The starting design was a 117-residue nanobody directed at a Reelin domain-containing protein from Otophysi. Every pose and binding outcome described here was computed by a model, and none was measured.

Target sequence: MMPRHGGTEPQPNPAPYTIHPSSTTFQTGNPITVVIKGPDYRGVLLEARSGSDSKAIGTWQTPPSDTKFLACSGNQQGAITHANTNIKNNSTIYTWIPPATAKNVVFMATVAQQRTVFWVHVKSSTLTSGE

Starting nanobody: QVQLVESGGGLVQSGDSLRLSCTASGRTSFIYYVGWYRQAPGKRRELVADIDSVGDTEYADSVKGRFTISRDNTKDTVYLQMNSLKPEDTAVYYCNAFTFRTGVNYWGKGTQVTVSS

Predicted structure:
Amino acid sequence: MMPRHGGTEPQPNPAPYTIHPSSTTFQTGNPITVVIKGPDYRGVLLEARSGSDSKAIGTWQTPPSDTKFLACSGNQQGAITHANTNIKNNSTIYTWIPPATAKNVVFMATVAQQRTVFWVHVKSSTLTSGE
Amino acid sequence: QVQLVESGGGLVQSGDSLRLSCTASGRTSFIYYVGWYRQAPGKRRELVADIDSVGDTEYADSVKGRFTISRDNTKDTVYLQMNSLKPEDTAVYYCNAFTFRTGVNYWGKGTQVTVSS
Repeated sequence: MMPRHGGTEPQPNPAPYTIHPSSTTFQTGNPITVVIKGPDYRGVLLEARSGSDSKAIGTWQTPPSDTKFLACSGNQQGAITHANTNIKNNSTIYTWIPPATAKNVVFMATVAQQRTVFWVHVKSSTLTSGE
Repeated sequence: QVQLVESGGGLVQSGDSLRLSCTASGRTSFIYYVGWYRQAPGKRRELVADIDSVGDTEYADSVKGRFTISRDNTKDTVYLQMNSLKPEDTAVYYCNAFTFRTGVNYWGKGTQVTVSS
């Protein structure tokens, strides 16, 4: 048995994941596909944020297998999270719909390989409105 | 910002059962783990049991077969059913919640469990 004393902590080393949106620009209502590249993962929480705002923005479309919507910032489709611990990977595609009011967007995720091996604040590059 | 409130502790005799409750409030949708830790006098705090967002559980070896962690999502409440209690189970029991979005741990104030022989 290996007792734990202080709760659960994220990994301190840099995440082995990168977040790849289908474009670095977006237009209101036009879907952006998002892939989390790296090792296979079992846990995920994925959201989009505007600038320095901590509120999740936009809406996700139908979650890929083994994932589900998570209500975030008053939006029932504001984030995607894992529905089970089955493997997700580079072929898992998430689809996001930009809202009318955003100008700069960053995708942000927590990604877990297993219960105690996870990274928080994994970020994409900034996407800008093409309008 | 999650607040955790424990209840159900007390004084019991060896062999008795107790059920602890931990009710979460605030931004509970991001909680990934809820767990019970315990700390006996002069000892380090240790994990007893936890349950994750999909219902998977983990137990310390010393409590396997005697303790059961469960969740009622309609009440944002996690239970620890403690059967066949032993004097060695005497400790302050703390609820812990881990939030997946930020990697932050929250702790309750603890509830005392005392098992007399």

Residues are numbered sequentially along each chain, without an antibody scheme. The nanobody's CDR3 lay against the target's strands, with Phe100 on a patch around target Leu45 and Arg101 paired with target Glu47. Phe30 and Tyr32 of CDR1 rested on target Leu70 and His82, respectively, while Asp50 and Glu58 of CDR2 formed salt bridges with target Arg4 and Arg115. Each variant was compared with its parent, the best design up to that point.

The first variant changed phenylalanine 100 to methionine and arginine 101 to glutamate. Phe100 had covered target Gly43, Val44, Leu45, His82, Thr110 and Ala112, beside Arg101's bridge to Glu47. The pair was predicted to be strongly deleterious, and no reliable pose emerged. Ring loss and charge reversal could each have contributed.

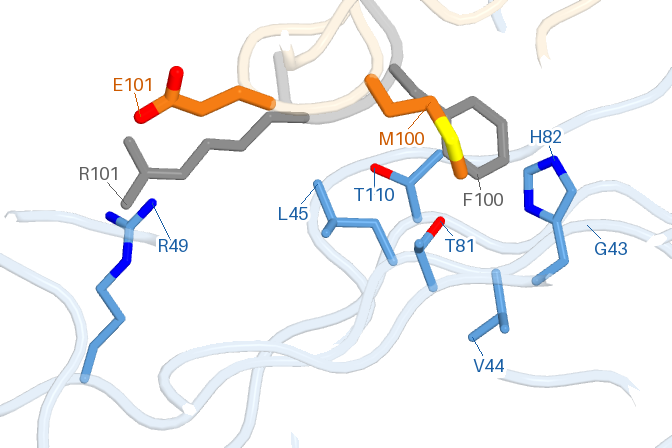
Phenylalanine 100 to methionine and arginine 101 to glutamate near target Leu45, Arg49 and His82, with old side chains gray, new ones orange and target residues blue. The close-ups each come from a single predicted structure, whose polar contacts are dashed; some don't hold up in repeat predictions, and the text doesn't count them.

Aspartate 56, in CDR2 and only grazing target Arg115, was mutated to asparagine. This was expected to hurt, and the placement became uncertain. Losing a negative charge near the arginine may have mattered, but so faint a contact explained little.

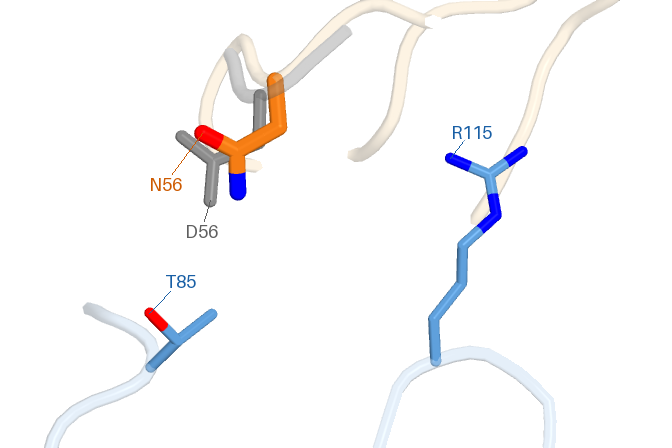
Aspartate 56 to asparagine, with target Thr85 and Arg115.

Aspartate 56 to alanine was combined with phenylalanine 100 to serine, altering both that marginal contact and the ring on the Leu45 patch. The variant was a far poorer predicted binder, with no dependable pose. Serine probably left the patch uncovered, although its effect was not isolated.

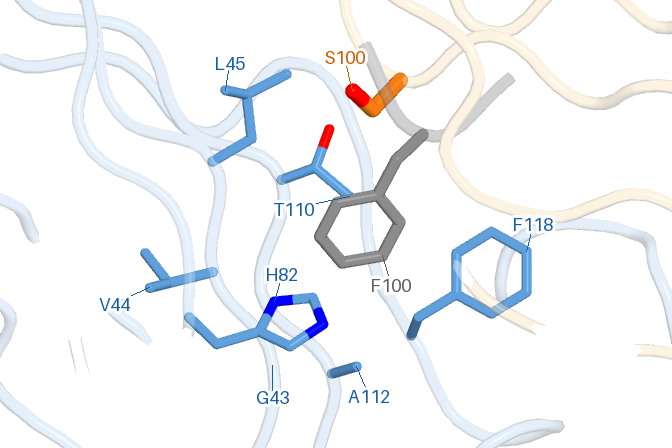
Phenylalanine 100 to serine, with target Val44, Leu45, His82 and Thr110.

Serine 53 to aspartate was paired with aspartate 56 to asparagine. The old CDR2 residues had brushed target His82 and Arg115, respectively. The modelled interface improved, and this variant became the parent. Asp53 lay against His82 and hydrogen-bonded to it, nanobody Asp52 met Arg115, and Asn56 stayed peripheral. Since Asn56 alone had been unfavorable, the gain probably came from Asp53, whose carboxylate suits a histidine partner.

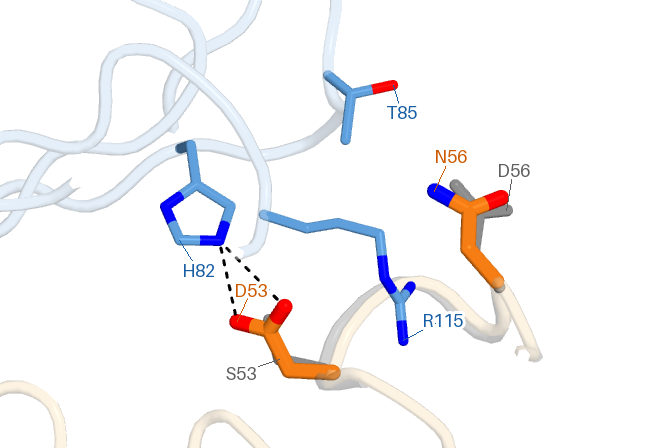
Serine 53 to aspartate and aspartate 56 to asparagine, with target His82, Thr85 and Arg115.

In CDR1, serine 29, which skimmed target Leu70 and Ala71, was changed to arginine. The mutation was predicted to be neutral and was not kept. Arg29 leaned on Ala71 but found no charged partner, which may explain why it added nothing.

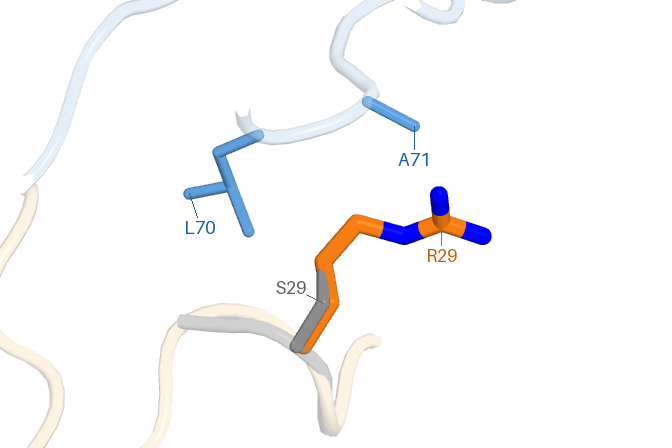
Serine 29 to arginine, with target Leu70 and Ala71.

Another variant changed aspartate 50 to tyrosine and asparagine 96 to tyrosine. Asp50 had bridged target Arg4 and Arg115, whereas Asn96 of CDR3 scarcely reached target Gly7. The modelled interface deteriorated sharply, leaving no trustworthy pose. Lost charge pairing and crowding by the rings were both plausible causes.

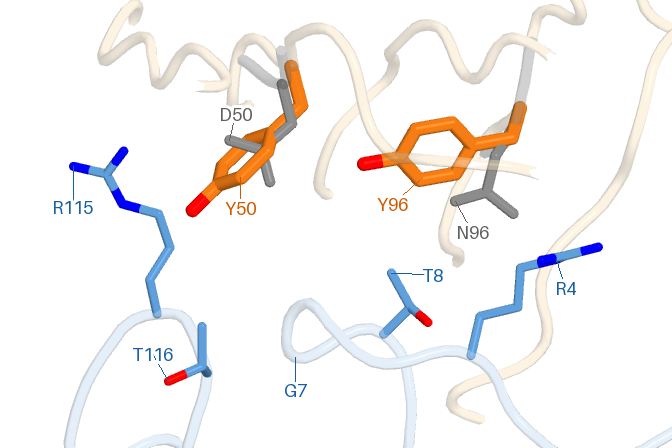
Aspartate 50 to tyrosine and asparagine 96 to tyrosine, with target Arg4, Gly7 and Arg115.

Tyrosine 33 of CDR1 was mutated to leucine. Its ring had contacted target Thr8 and Arg115, with a hydrogen bond to the arginine's backbone. The result was a much better predicted binder and became the parent. Leu33 kept the Thr8 contact, while neighboring Tyr32 took over both the packing and the hydrogen bond at Arg115, and Asp52 ceased to pack there. The smaller side chain may have let CDR1 settle more comfortably.

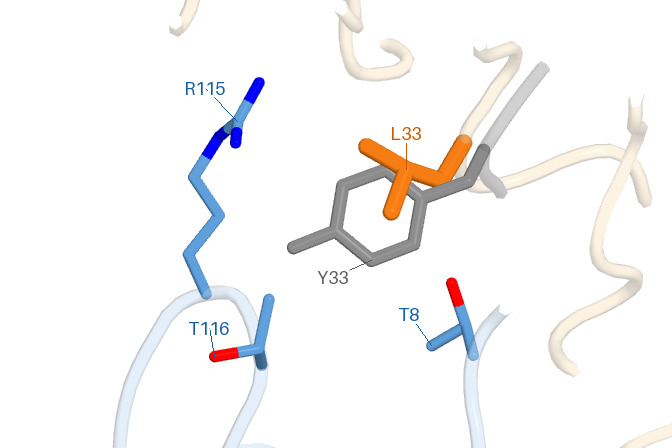
Tyrosine 33 to leucine, with target Thr8, Arg115 and Thr116.

Asparagine 105 to arginine altered a CDR3 residue that lay on target Gly7 and Thr8 and hydrogen-bonded to the Thr8 backbone. It was expected to hurt greatly. Arg105 bonded to Thr8 and formed a salt bridge with target Glu9, but nanobody Tyr32, Tyr37 and Arg44 lost their packing on target Arg115, Gly7 and His5, respectively. The long side chain apparently disturbed the fit along the target's N-terminal loop, outweighing the new bridge.

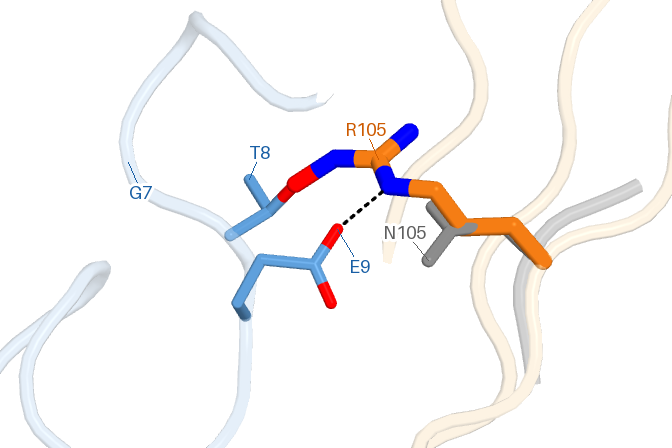
Asparagine 105 to arginine, with target Gly7, Thr8 and Glu9.

Aspartate 50 to tyrosine was next tested with arginine 101 to asparagine. The original residues formed salt bridges with target Arg115 and Glu47, respectively. This combination was predicted to be highly deleterious, and the complex could not be placed with confidence. Neither neutral replacement could sustain a bridge, so either may have been responsible.

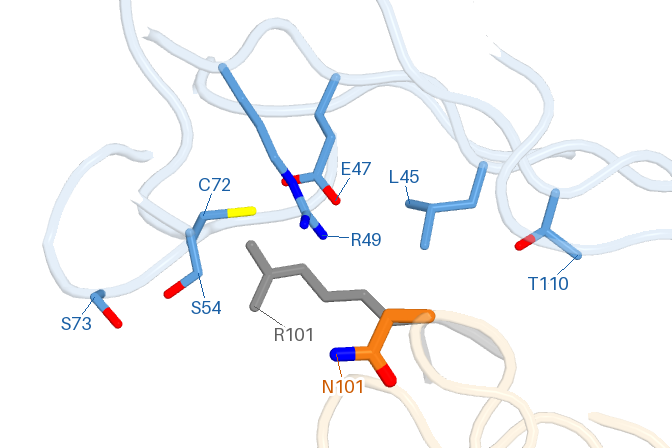
Arginine 101 to asparagine, with target Leu45, Glu47, Arg49 and Ser54.

Phenylalanine 100 to valine was made alone, at a ring that now reached target Phe118 as well as the Leu45 patch. The modelled interface deteriorated severely. Val100 retained only the Leu45 contact and lost the backbone hydrogen bond to target Thr110. Hydrophobicity alone thus seemed insufficient, and the site appeared to need a large, flat side chain.

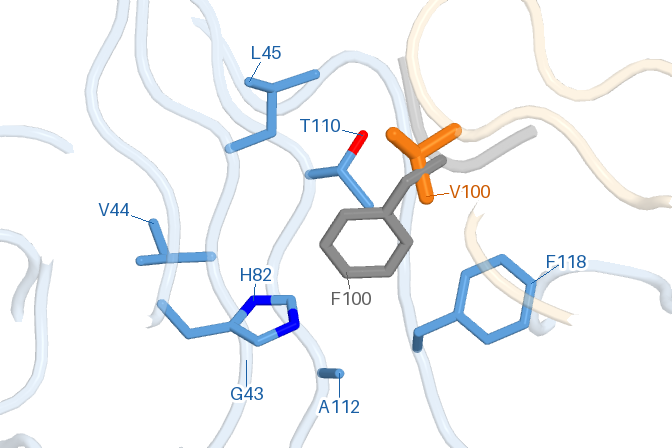
Phenylalanine 100 to valine, with target Leu45, His82, Thr110 and Phe118.

Phenylalanine 98 to tryptophan accompanied arginine 101 to glutamate. In CDR3, Phe98 had rested on target Thr8 and Phe118, and Arg101 had paired with target Glu47 and bonded to the Ser54 backbone, despite lying near Arg49. A far poorer predicted binder resulted. Trp98 kept the same partners, while Glu101 bridged to Arg49 but sat close to the like-charged Glu47. Nanobody Tyr32 and Leu33 lost their hold on Arg115 and Thr8, so extra bulk, charge repulsion or both may have shifted the pose.

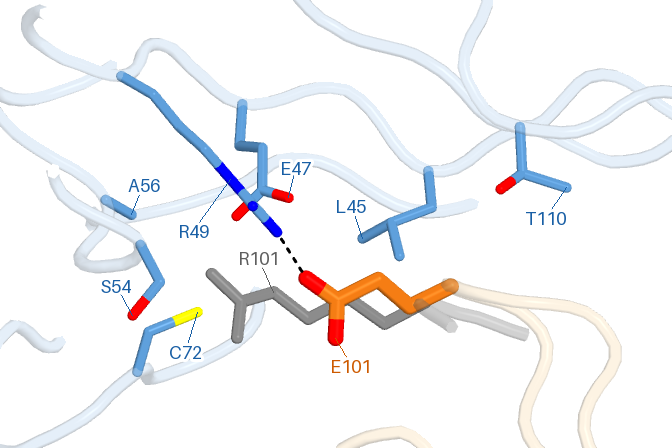
Arginine 101 to glutamate, with target Glu47, Arg49 and Ser54.

Tyrosine 32 to lysine and phenylalanine 98 to serine replaced one ring on target His82 and Arg115 and another on Thr8 and Phe118. Together they were expected to hurt badly, and no credible pose was found. Both removed packing surface, and lysine may also have been repelled by Arg115.

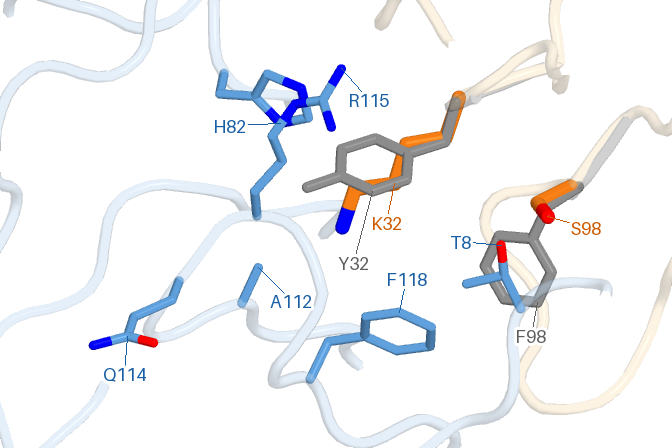
Tyrosine 32 to lysine and phenylalanine 98 to serine, laid onto the parent's pose, with target Thr8, His82, Arg115 and Phe118.

Phenylalanine 98 to methionine was combined with glycine 103 to alanine. Phe98 had contacted target Thr8 and Phe118, and Gly103, also in CDR3, had just reached target Pro10 and Val120. The pair was predicted to be beneficial and was carried forward. Met98 preserved both contacts, Ala103 settled on Pro10 and Phe118, and nanobody Phe30 regained contact with target Leu45. A flexible chain and an added methyl may have fitted this nonpolar surface more closely, though their contributions were not separated.

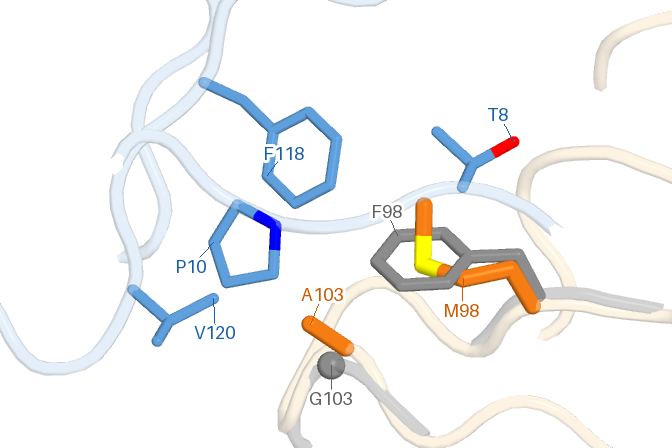
Phenylalanine 98 to methionine and glycine 103 to alanine, with target Thr8, Pro10, Phe118 and Val120.

Phenylalanine 30 to methionine was tested alongside aspartate 50 to serine. Phe30 had covered target Leu45, Leu70 and Cys72, while Asp50 held target Arg115 through a salt bridge and a backbone hydrogen bond. The modelled interface deteriorated drastically, and the pose became unreliable. Losing either the ring or the charge could have accounted for this.

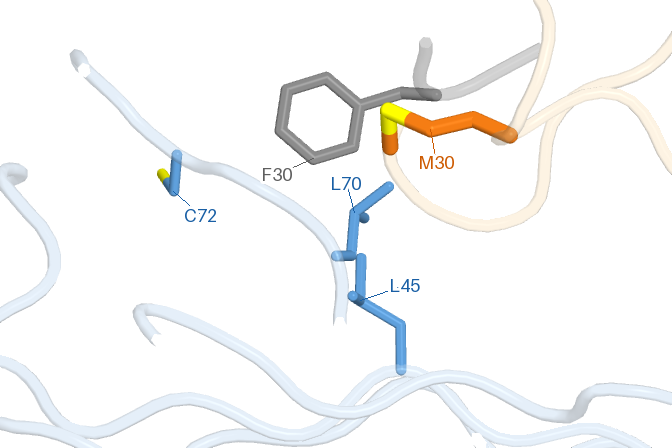
Phenylalanine 30 to methionine, with target Leu45, Leu70 and Cys72.

Aspartate 52 to histidine and aspartate 53 to arginine replaced CDR2 residues that bridged to target Arg115 and hydrogen-bonded to His82, respectively. The variant was a much poorer predicted binder and lacked a convincing pose. Exchanging acids for larger, more basic residues probably suited this arginine and histidine surface badly.

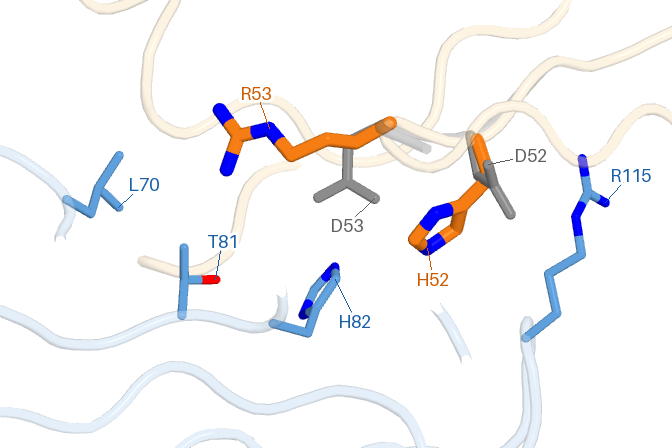
Aspartate 52 to histidine and aspartate 53 to arginine, laid onto the parent's pose, with target Leu70, His82 and Arg115.

Phenylalanine 30 to valine changed only the ring on target Leu45, Leu70 and Cys72. It was predicted to be deleterious. Val30 merely grazed Leu70, and nanobody Arg101 lost its hydrogen bond to the target's Ser54 backbone. Valine was probably too short to span the patch.

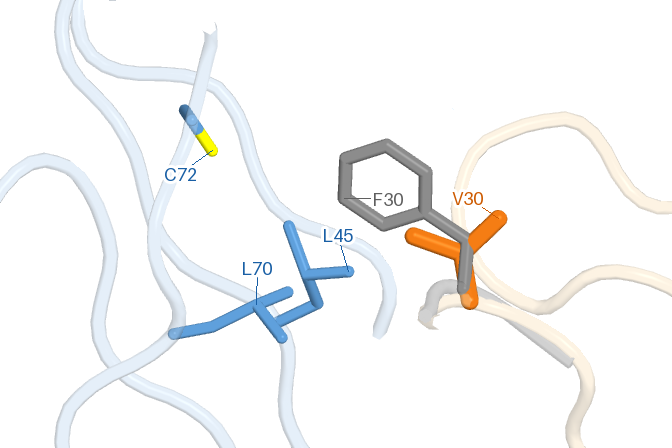
Phenylalanine 30 to valine, with target Leu45, Leu70 and Cys72.

The best design overall carried tyrosine 33 to leucine, serine 53 to aspartate, aspartate 56 to asparagine, phenylalanine 98 to methionine and glycine 103 to alanine. It was a far better predicted binder than the starting nanobody, and its interface was modelled with confidence.

Final nanobody: QVQLVESGGGLVQSGDSLRLSCTASGRTSFIYLVGWYRQAPGKRRELVADIDDVGNTEYADSVKGRFTISRDNTKDTVYLQMNSLKPEDTAVYYCNAMTFRTAVNYWGKGTQVTVSS

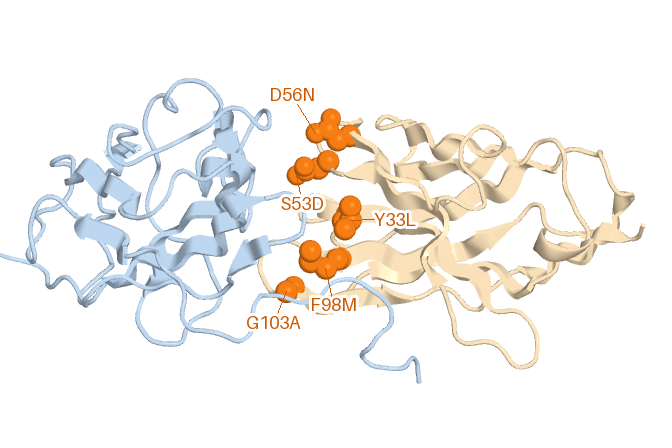
The final complex, with the target pale blue, the nanobody pale orange and side chains that differ from the start as orange spheres.

For this target, the predictions favored phenylalanines at nanobody positions 100 and 30 to cover the nonpolar surface around target Leu45 and Leu70, and a compact Asn105 against the target's N-terminal loop. Leucine was preferred at 33, with Tyr32 engaging target Arg115. On evidence from paired mutations, they also favored aspartates at 50 and 52 facing target Arg115, aspartate at 53 facing His82, arginine at 101 facing Glu47, and Met98 with Ala103 on Phe118. They argued against shrinking either phenylalanine, replacing those acids with neutral or basic residues, and gaining a salt bridge at the expense of the surrounding fit.